User: The target is CopC, a periplasmic copper homeostasis protein from Oxalobacteraceae: MKTKNIASALALGIGALASAGAHAHAKIEVAEPKANSELAAAPKVISLQFNERLEPAFSKIELFDGKEATIKLPKAAVDKTDPKKMTAQLPSLRAGQYLVRWTAMTRDGHKVKGDYRFKVK

The starting antibody Fv is: VH: QVQLVQSGAEVKKPGASVKVSCKASGYNFTLYNMNWVRQAPRQGLEWMGMIDPEDGEKRYAQKFKDRVTMTRDTSTSTVYMELSSLRSEDTAVYYCARSENDYSSYGLQYWGQGTLVTVSS VL: DIVMTQTPLSLSVTPGQPASISCRSSESLYHSVYGQLLYWYLHKPGQPPQLLIYLASNRFSGVPDRFSGSGSGTDFTLKISRVEAEDVGVYYCMQSFDDTPTFGGGTKVEIK

The predicted pose of the binder on its target:
């Protein structure tokens, strides 16, 4: 539904009707650990929050160490109580640099990718 | 040790096509996007588009979308940019440049040596 | 597209003196997860562009500490504390906030 765009720009003299504001693509809003952070303790979980509901089958979180070697993770879980959030449990991480690569698939089939880094002291 | 090695200079006539290659080495080829940026004589830098080597997903600048095609060959770690219906104003140096995903920290980190394409009758 | 405006168009600098380059964007470049999606590149003659500063203020690997970036929102600055002969070239800012990265028009830095 296209009413999302009209709700912000209603200048028409004719009465407005129901419309929608959903994006075609997911946008990441929160990442834990924070991008470019330096952590005193190794995190146990990666938690990513988006603006739209995620499709679990095609949404994923990958982790790489400072040499770009894959760190095997359990499949990321889309939160049942907040389907805009996905999490991945982490193994014990040693001190070092890490690259998180995320893929967010929305229910309408659009895919967005991103990455960020954090460091464990 | 990251290297992006591009194919050699080309001379083309108006209306022809050119296909420039960019061979990557020294990193995990499918982990990063490949971008194409050009610079016409006495002009600034102009982003043309990018390809994700993992799945072949592409995004093109509006100016080029009807004339550019980007492809990749994961078996040779090579990306290609083909520009069709060449005009004299397409005379430029064409660069491949590696980035992380759409949302990332580093921008265009590593660049190829450039490929001069000259379009003249 | 987000318009990136650089000033000045060129600088002629005595070696050892400071230089400052401004970049303004037509929209805020702030992202809640990534910070300021603004980048600085140096394009030396005969070489490909090289990344200097990422996320407005962070030096990329191997970049001398005489280069520093600052700014937020729509207003950004690159400073060179003491210009050296090897710093000659054209400096570009770039944004990656939206789907279409765009560059500033460039600032040529020369030694006089």
């Amino acid at each position: 539904m296209k009413t999302k765009n009209i709700a912000s720009a209603l200048a028409l003299g004719i009465g407005a009707l129901a419309s929608a504001g959903a994006h075609a693509h997911a946008k990441i809003e929160v990442a834990e650990p924070k991008a470019n952070s330096e952590l005193a303790a190794a995190p146990k979980v990666i938690s990513l929050q988006f603006n739209e509901r995620l499709e679990p089958a095609f949404s994923k979180i990958e982790l790489f160490d400072g040499k770009e070697a894959t760190i095997k993770l359990p499949k990321a879980a889309v939160d049942k109580t907040d389907p805009k959030k996905m999490t991945a449990q982490l193994p014990s991480l040693r001190a070092g640099q890490y690259l998180v690569r995320w893929t967010a698939m929305t229910r309408d089939g659009h895919k967005v990718k991103g990455d960020y880094r954090f460091k464990v002291k | 040790q990251v290297q992006l090695v591009q194919s050699g200079a080309e001379v083309k006539k108006p209306g022809a096509s050119v296909k420039v290659s960019c061979k990557a080495s020294g990193y995990n080829f499918t982990l990063y996007n490949m971008n194409w940026v050009r610079q016409a004589p006495r002009q600034g830098l102009e982003w043309m588009g990018m390809i994700d080597p993992e799945d072949g997903e592409k995004r093109y600048a509006q100016k080029f979308k009807d004339r550019v095609t980007m492809t990749r060959d994961t078996s040779t770690s090579t990306v290609y940019m083909e520009l069709s219906s060449l005009r004299s104003e397409d005379t430029a140096v064409y660069y491949c440049a590696r980035s992380e995903n759409d949302y990332s920290s580093y921008g265009l980190q590593y660049w190829g040596q450039g490929t001069l394409v000259t379009v003249s009758s | 597209d987000i318009v990136m405006t650089q000033t000045p168009l060129s600088l002629s600098v005595t070696p050892g003196q400071p230089a400052s380059i401004s970049c303004r964007s037509s929209e805020s470049l702030y992202h809640s997860v990534y910070g300021q999606l603004l980048y600085w590149y140096l394009h030396k003659p005969g070489q490909p562009p090289q990344l200097l500063i990422y996320l407005a203020s962070n030096r990329f690997s191997g970049v001398p500490d005489r280069f520093s970036g600052s700014g937020s929102g729509t207003d950004f600055t690159l400073k060179i504390s003491r210009v050296e002969a090897e710093d000659v070239g054209v400096y570009y800012c770039m944004q990656s906030f939206d789907d279409t990265p765009t560059f500033g028009g460039g600032t040529k830095v020369e030694i006089k």

Where does it sit?

Reply: Across the target's strands and adjoining loops. Heavy CDR-H1 meets target F64, E68 and R101, acidic CDR-H2 faces target K111 and K113, and CDR-H3 lies around target D115. Light CDR-L1 covers target I28 to V30. Numbering is sequential along each chain. All structures and binding effects here are computed predictions, not measurements.

User: Would light Y34→L count as affinity-maturing?

Reply: No, predicted affinity stays flat. This CDR-L1 tyrosine hydrogen-bonds to target W102 and the D115 backbone, while leucine only grazes the surface. Those bonds appear dispensable, or offset by changes elsewhere. The starting Fv remains the working design.

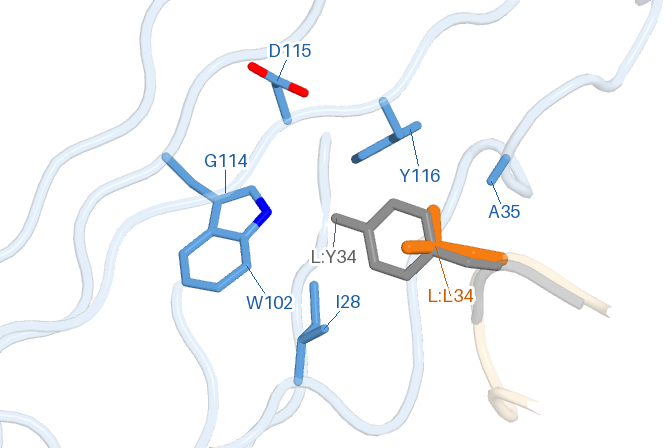
Light Y34→L near target W102 and D115, with the old side chain gray, the new one orange and target residues blue. Dashes in these pictures mark polar contacts in a single prediction; the text follows the consensus of the predictions, so the two can differ.

User: What does heavy S105→K do to binding?

Reply: It leaves predicted binding about unchanged. Lysine turns a faint CDR-H3 contact with target N36 into packing and a hydrogen bond. However, heavy Y103 and Y106 lose contacts, which may cancel the gain. Serine stays.

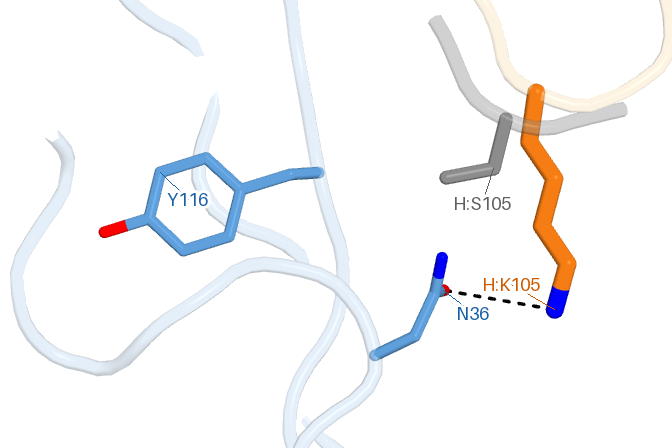
Heavy S105→K beside target N36 and Y116.

User: Should I expect heavy Y103→I to boost binding?

Reply: No, expect no real change. This CDR-H3 tyrosine rests against target W102 and V112 and shares a backbone hydrogen bond with D115. Isoleucine makes no steady contact, but the pose shifts and other contacts form, perhaps compensating. Tyrosine stays.

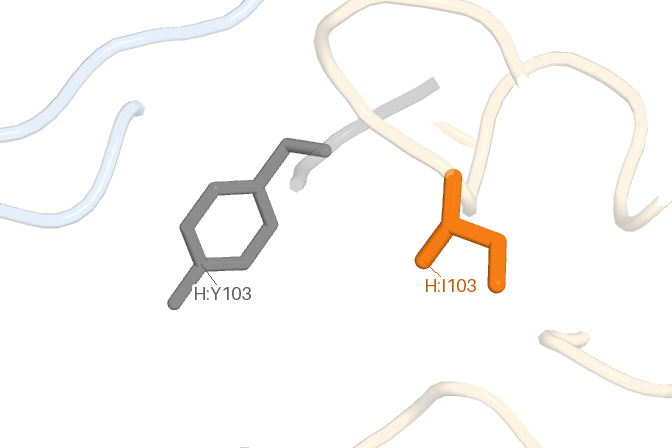
Heavy Y103→I, with the old binder laid onto the new pose.

User: Would heavy Y106→R bind better or worse than the working design?

Reply: Neither; it is predicted to be about the same and is not kept. Both residues lie against target R117 from CDR-H3. Arginine adds a hydrogen bond to target N36 but brings like charges together, and light Y34 loses its bond to target W102.

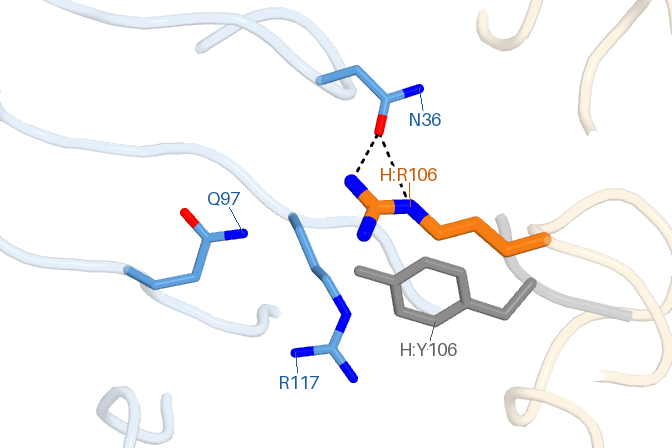
Heavy Y106→R near target N36 and R117.

User: Is heavy E57→K beneficial, detrimental or neutral?

Reply: Neutral, as modelled. The CDR-H2 glutamate only brushes target K111, whereas lysine hydrogen-bonds to its backbone. This peripheral position seems to accept either charge, and glutamate stays.

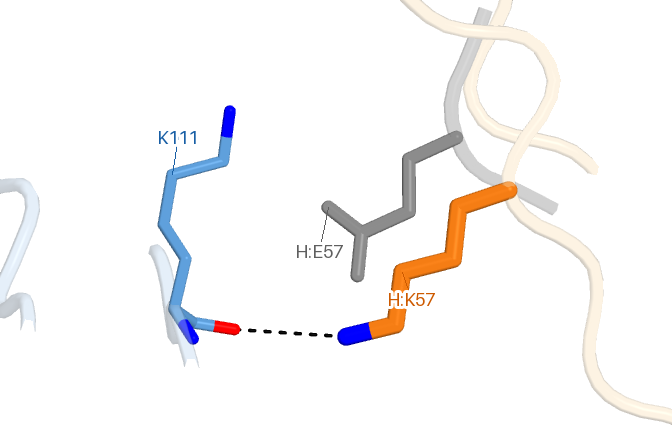
Heavy E57→K beside target K111.

User: Would heavy T30→N mature affinity?

Reply: No, computed affinity stays level. Either residue bonds to target R101 through the CDR-H1 backbone, which probably explains why the side chain matters little. Threonine stays.

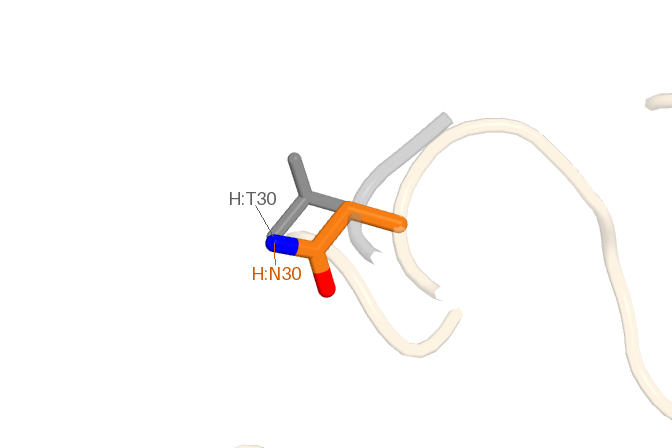
Close-up of heavy T30→N.

User: Explain what heavy L31→T does.

Reply: It impairs predicted binding. Leucine in CDR-H1 nestles against target F64, E68 and R101, while the shorter, polar threonine keeps only R101. The pose shifts, and heavy N28, T30 and Y32 lose hydrogen bonds. Leucine's hydrophobic bulk may seat the whole loop, and it stays.

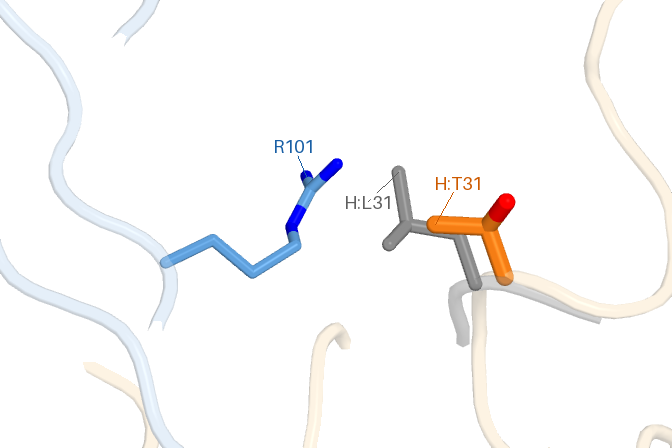
Heavy L31→T near target R101, with the old binder laid onto the new pose.

User: Is a boost likely from heavy Y27→W?

Reply: No, expect much the same binding. Both CDR-H1 residues scarcely reach target E68, so the larger ring adds no contact. Tyrosine stays.

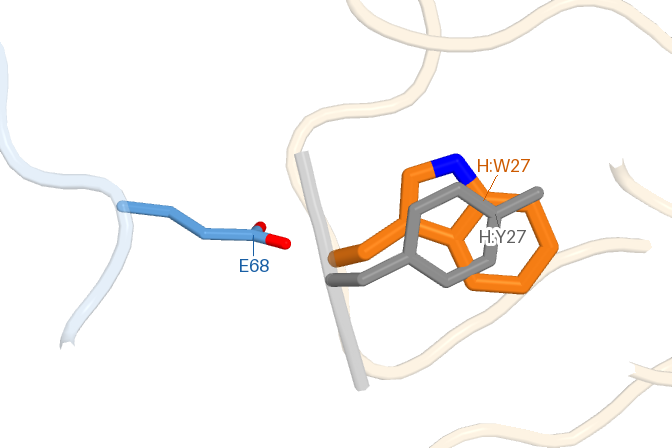
Heavy Y27→W near target E68.

User: Does heavy D55→Q bind better or worse?

Reply: About the same, in the prediction. Neutral glutamine gives up salt bridges to target K111 and K113. Other CDR-H2 acids, heavy D52 and E54, may satisfy this basic patch well enough. Aspartate stays.

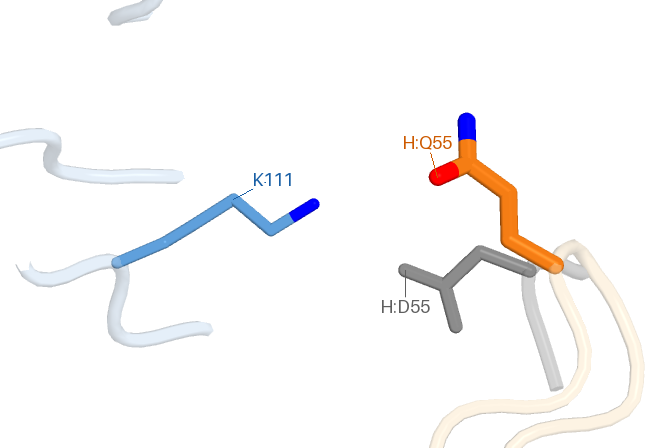
Heavy D55→Q near target K111, with the old binder laid onto the new pose.

User: Which label fits heavy N28→Y: beneficial, detrimental or neutral?

Reply: Detrimental, by a large predicted margin. The CDR-H1 asparagine bonds through its backbone to target E68. The tyrosine variant cannot be placed reliably on the target, so contacts cannot explain the drop. It is discarded.

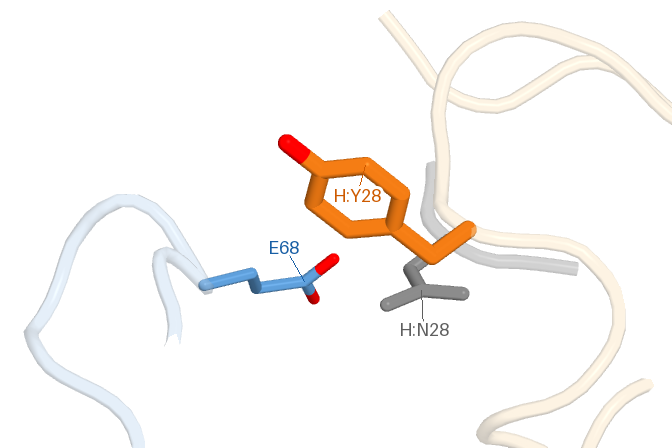
Heavy N28→Y near target E68, with the variant laid onto the earlier pose.

User: Would heavy N28→R be affinity-maturing?

Reply: Yes, it improves predicted affinity. Arginine keeps the backbone bond to target E68, lies along that residue, and adds hydrogen bonds to the E68 backbone and target T70. A long, flexible, positive donor plausibly suits this acidic loop where a rigid ring does not. This substitution enters the working design.

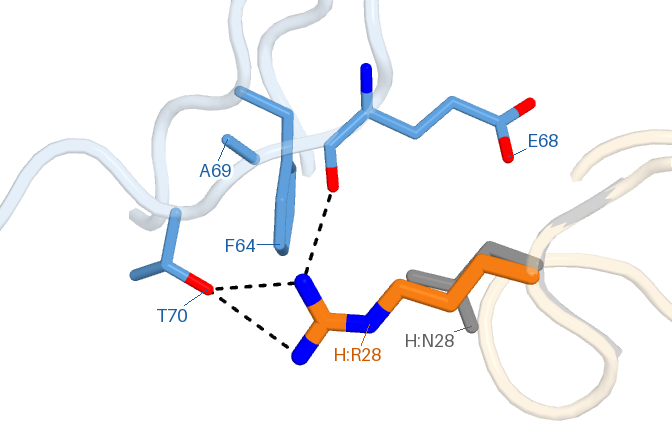
Heavy N28→R near target F64, E68 and T70, with the old binder laid onto the new pose.

User: How does heavy D102→S affect binding?

Reply: It enhances predicted binding. The CDR-H3 aspartate only skims target M1 and K113, and serine only K113, so the contacts do not explain the gain. Serine is carried forward alongside heavy R28.

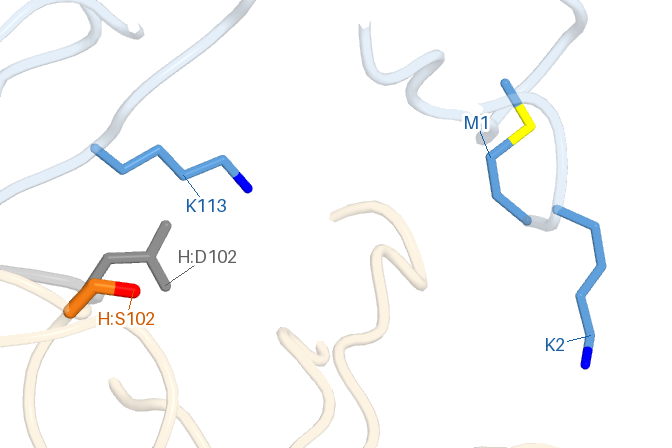
Heavy D102→S near target M1, K2 and K113.

User: Should heavy L31→F boost binding?

Reply: No, expect a decline. Phenylalanine keeps target F64 and reaches L99 and R101, but leaves E68, with which heavy R28 and Y32 also lose contacts. Together with the threonine round, this suggests that leucine's size and shape hold CDR-H1 against target E68. Leucine stays.

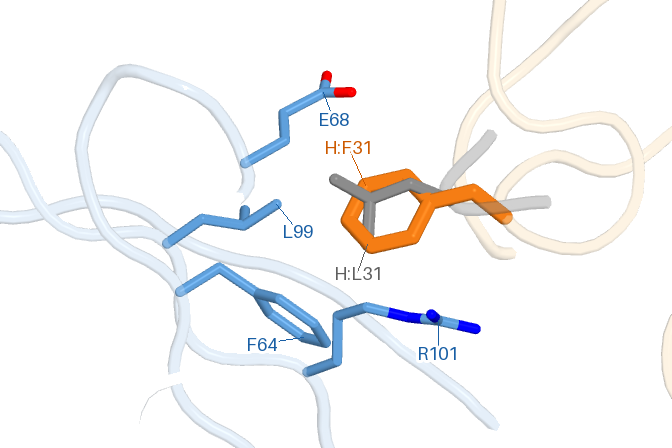
Heavy L31→F among target F64, E68, L99 and R101.

User: Would heavy Y27→H bind better or worse than the working design?

Reply: Neither; modelled binding is similar. Histidine, like tyrosine, has only glancing contact with target E68, and is not adopted.

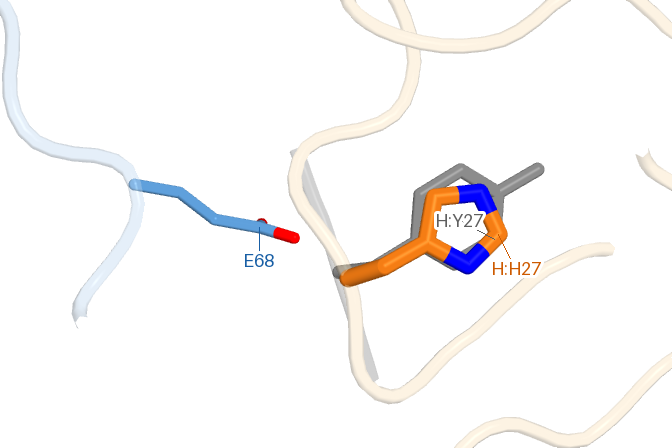
Heavy Y27→H near target E68.

User: Choose beneficial, detrimental or neutral for light V33→Y.

Reply: Detrimental, as predicted. Tyrosine keeps valine's contacts with target I28, E29 and V30 and extends to A31 and A35. Yet light S32 loses its hydrogen bond to target E29, as do heavy Y103 to target D115 and heavy S105 to target N36. The ring may gain contact at its neighbours' expense. Valine stays.

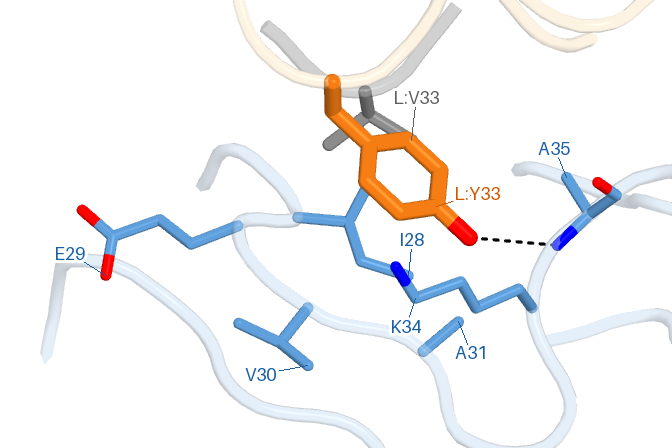
Light V33→Y near target I28 to A31 and A35, with the old binder laid onto the new pose.

User: Does heavy N101→R mature affinity?

Reply: Yes, computed affinity rises. Arginine retains asparagine's contacts with target K113 and G114 and the backbone bond to D115, adding packing against D115 and a hydrogen bond to the target W102 backbone. The pose shifts: heavy S102 now bonds to target D115, while heavy Y103 leaves target W102 and V112. These CDR-H3 gains apparently outweigh that loss and the nearby positive charges of target R101 and K113. The substitution is kept.

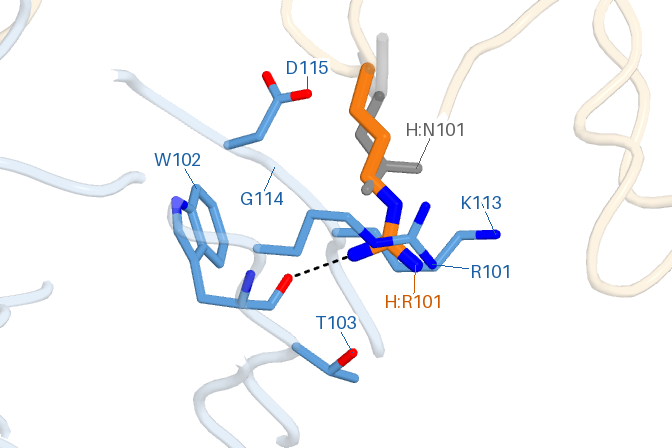
Heavy N101→R among target R101, W102, K113 and D115.

User: What does heavy Y27→F do?

Reply: It leaves predicted binding essentially unchanged. Contact with target E68 is marginal with or without the hydroxyl, and heavy S104 loses a backbone bond to target N36 at no evident cost. Tyrosine stays.

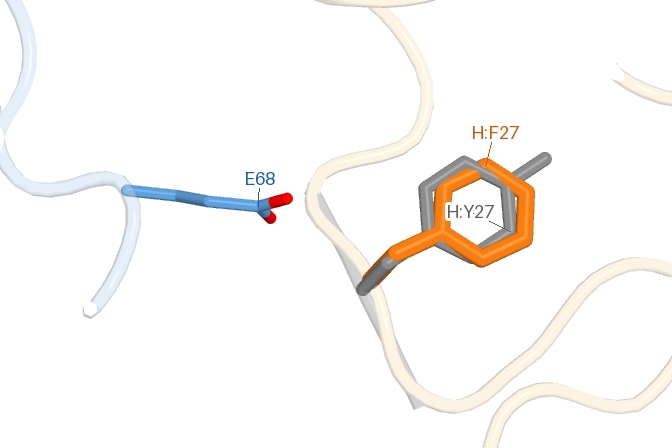
Heavy Y27→F near target E68.

User: Which design is best overall?

Reply: Heavy N28→R + N101→R + D102→S, which has a confidently modelled interface and is predicted to bind far better than the start: VH: QVQLVQSGAEVKKPGASVKVSCKASGYRFTLYNMNWVRQAPRQGLEWMGMIDPEDGEKRYAQKFKDRVTMTRDTSTSTVYMELSSLRSEDTAVYYCARSERSYSSYGLQYWGQGTLVTVSS VL: DIVMTQTPLSLSVTPGQPASISCRSSESLYHSVYGQLLYWYLHKPGQPPQLLIYLASNRFSGVPDRFSGSGSGTDFTLKISRVEAEDVGVYYCMQSFDDTPTFGGGTKVEIK

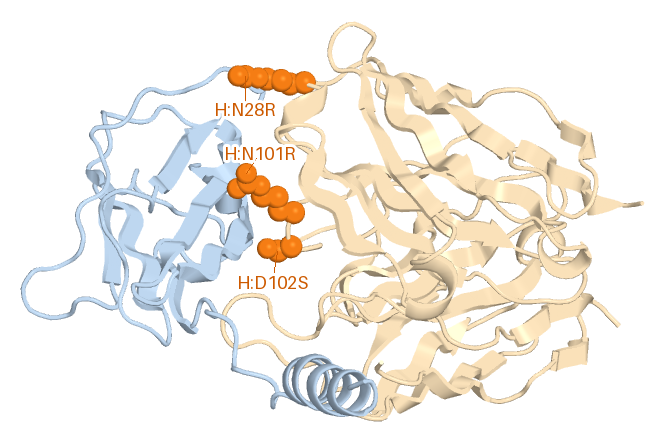
The final complex, with the target pale blue, the binder pale orange and the substituted side chains as orange spheres.

User: What does this target want from a binder?

Reply: In CDR-H1, the predictions favor arginine at heavy 28, reaching target E68 and T70, and medium-sized, aliphatic leucine at heavy 31, against target F64 and E68. In CDR-H3, they favor arginine at heavy 101 and small, neutral serine at heavy 102, along the target strand from K113 to D115. Compact valine at light 33 suits target I28 to V30.

CDR-H2 acids pair with target R101 and K113, although heavy D55 and E57 each tolerate the replacement tried. The substitutions tried at heavy 27, 30, 103, 105 and 106 and light 34 also matter little.

The predictions argue against tyrosine at heavy 28 or light 33, and against threonine or phenylalanine at heavy 31. In particular, avoid bulky rings that gain contacts while loosening their neighbours' hold on the target.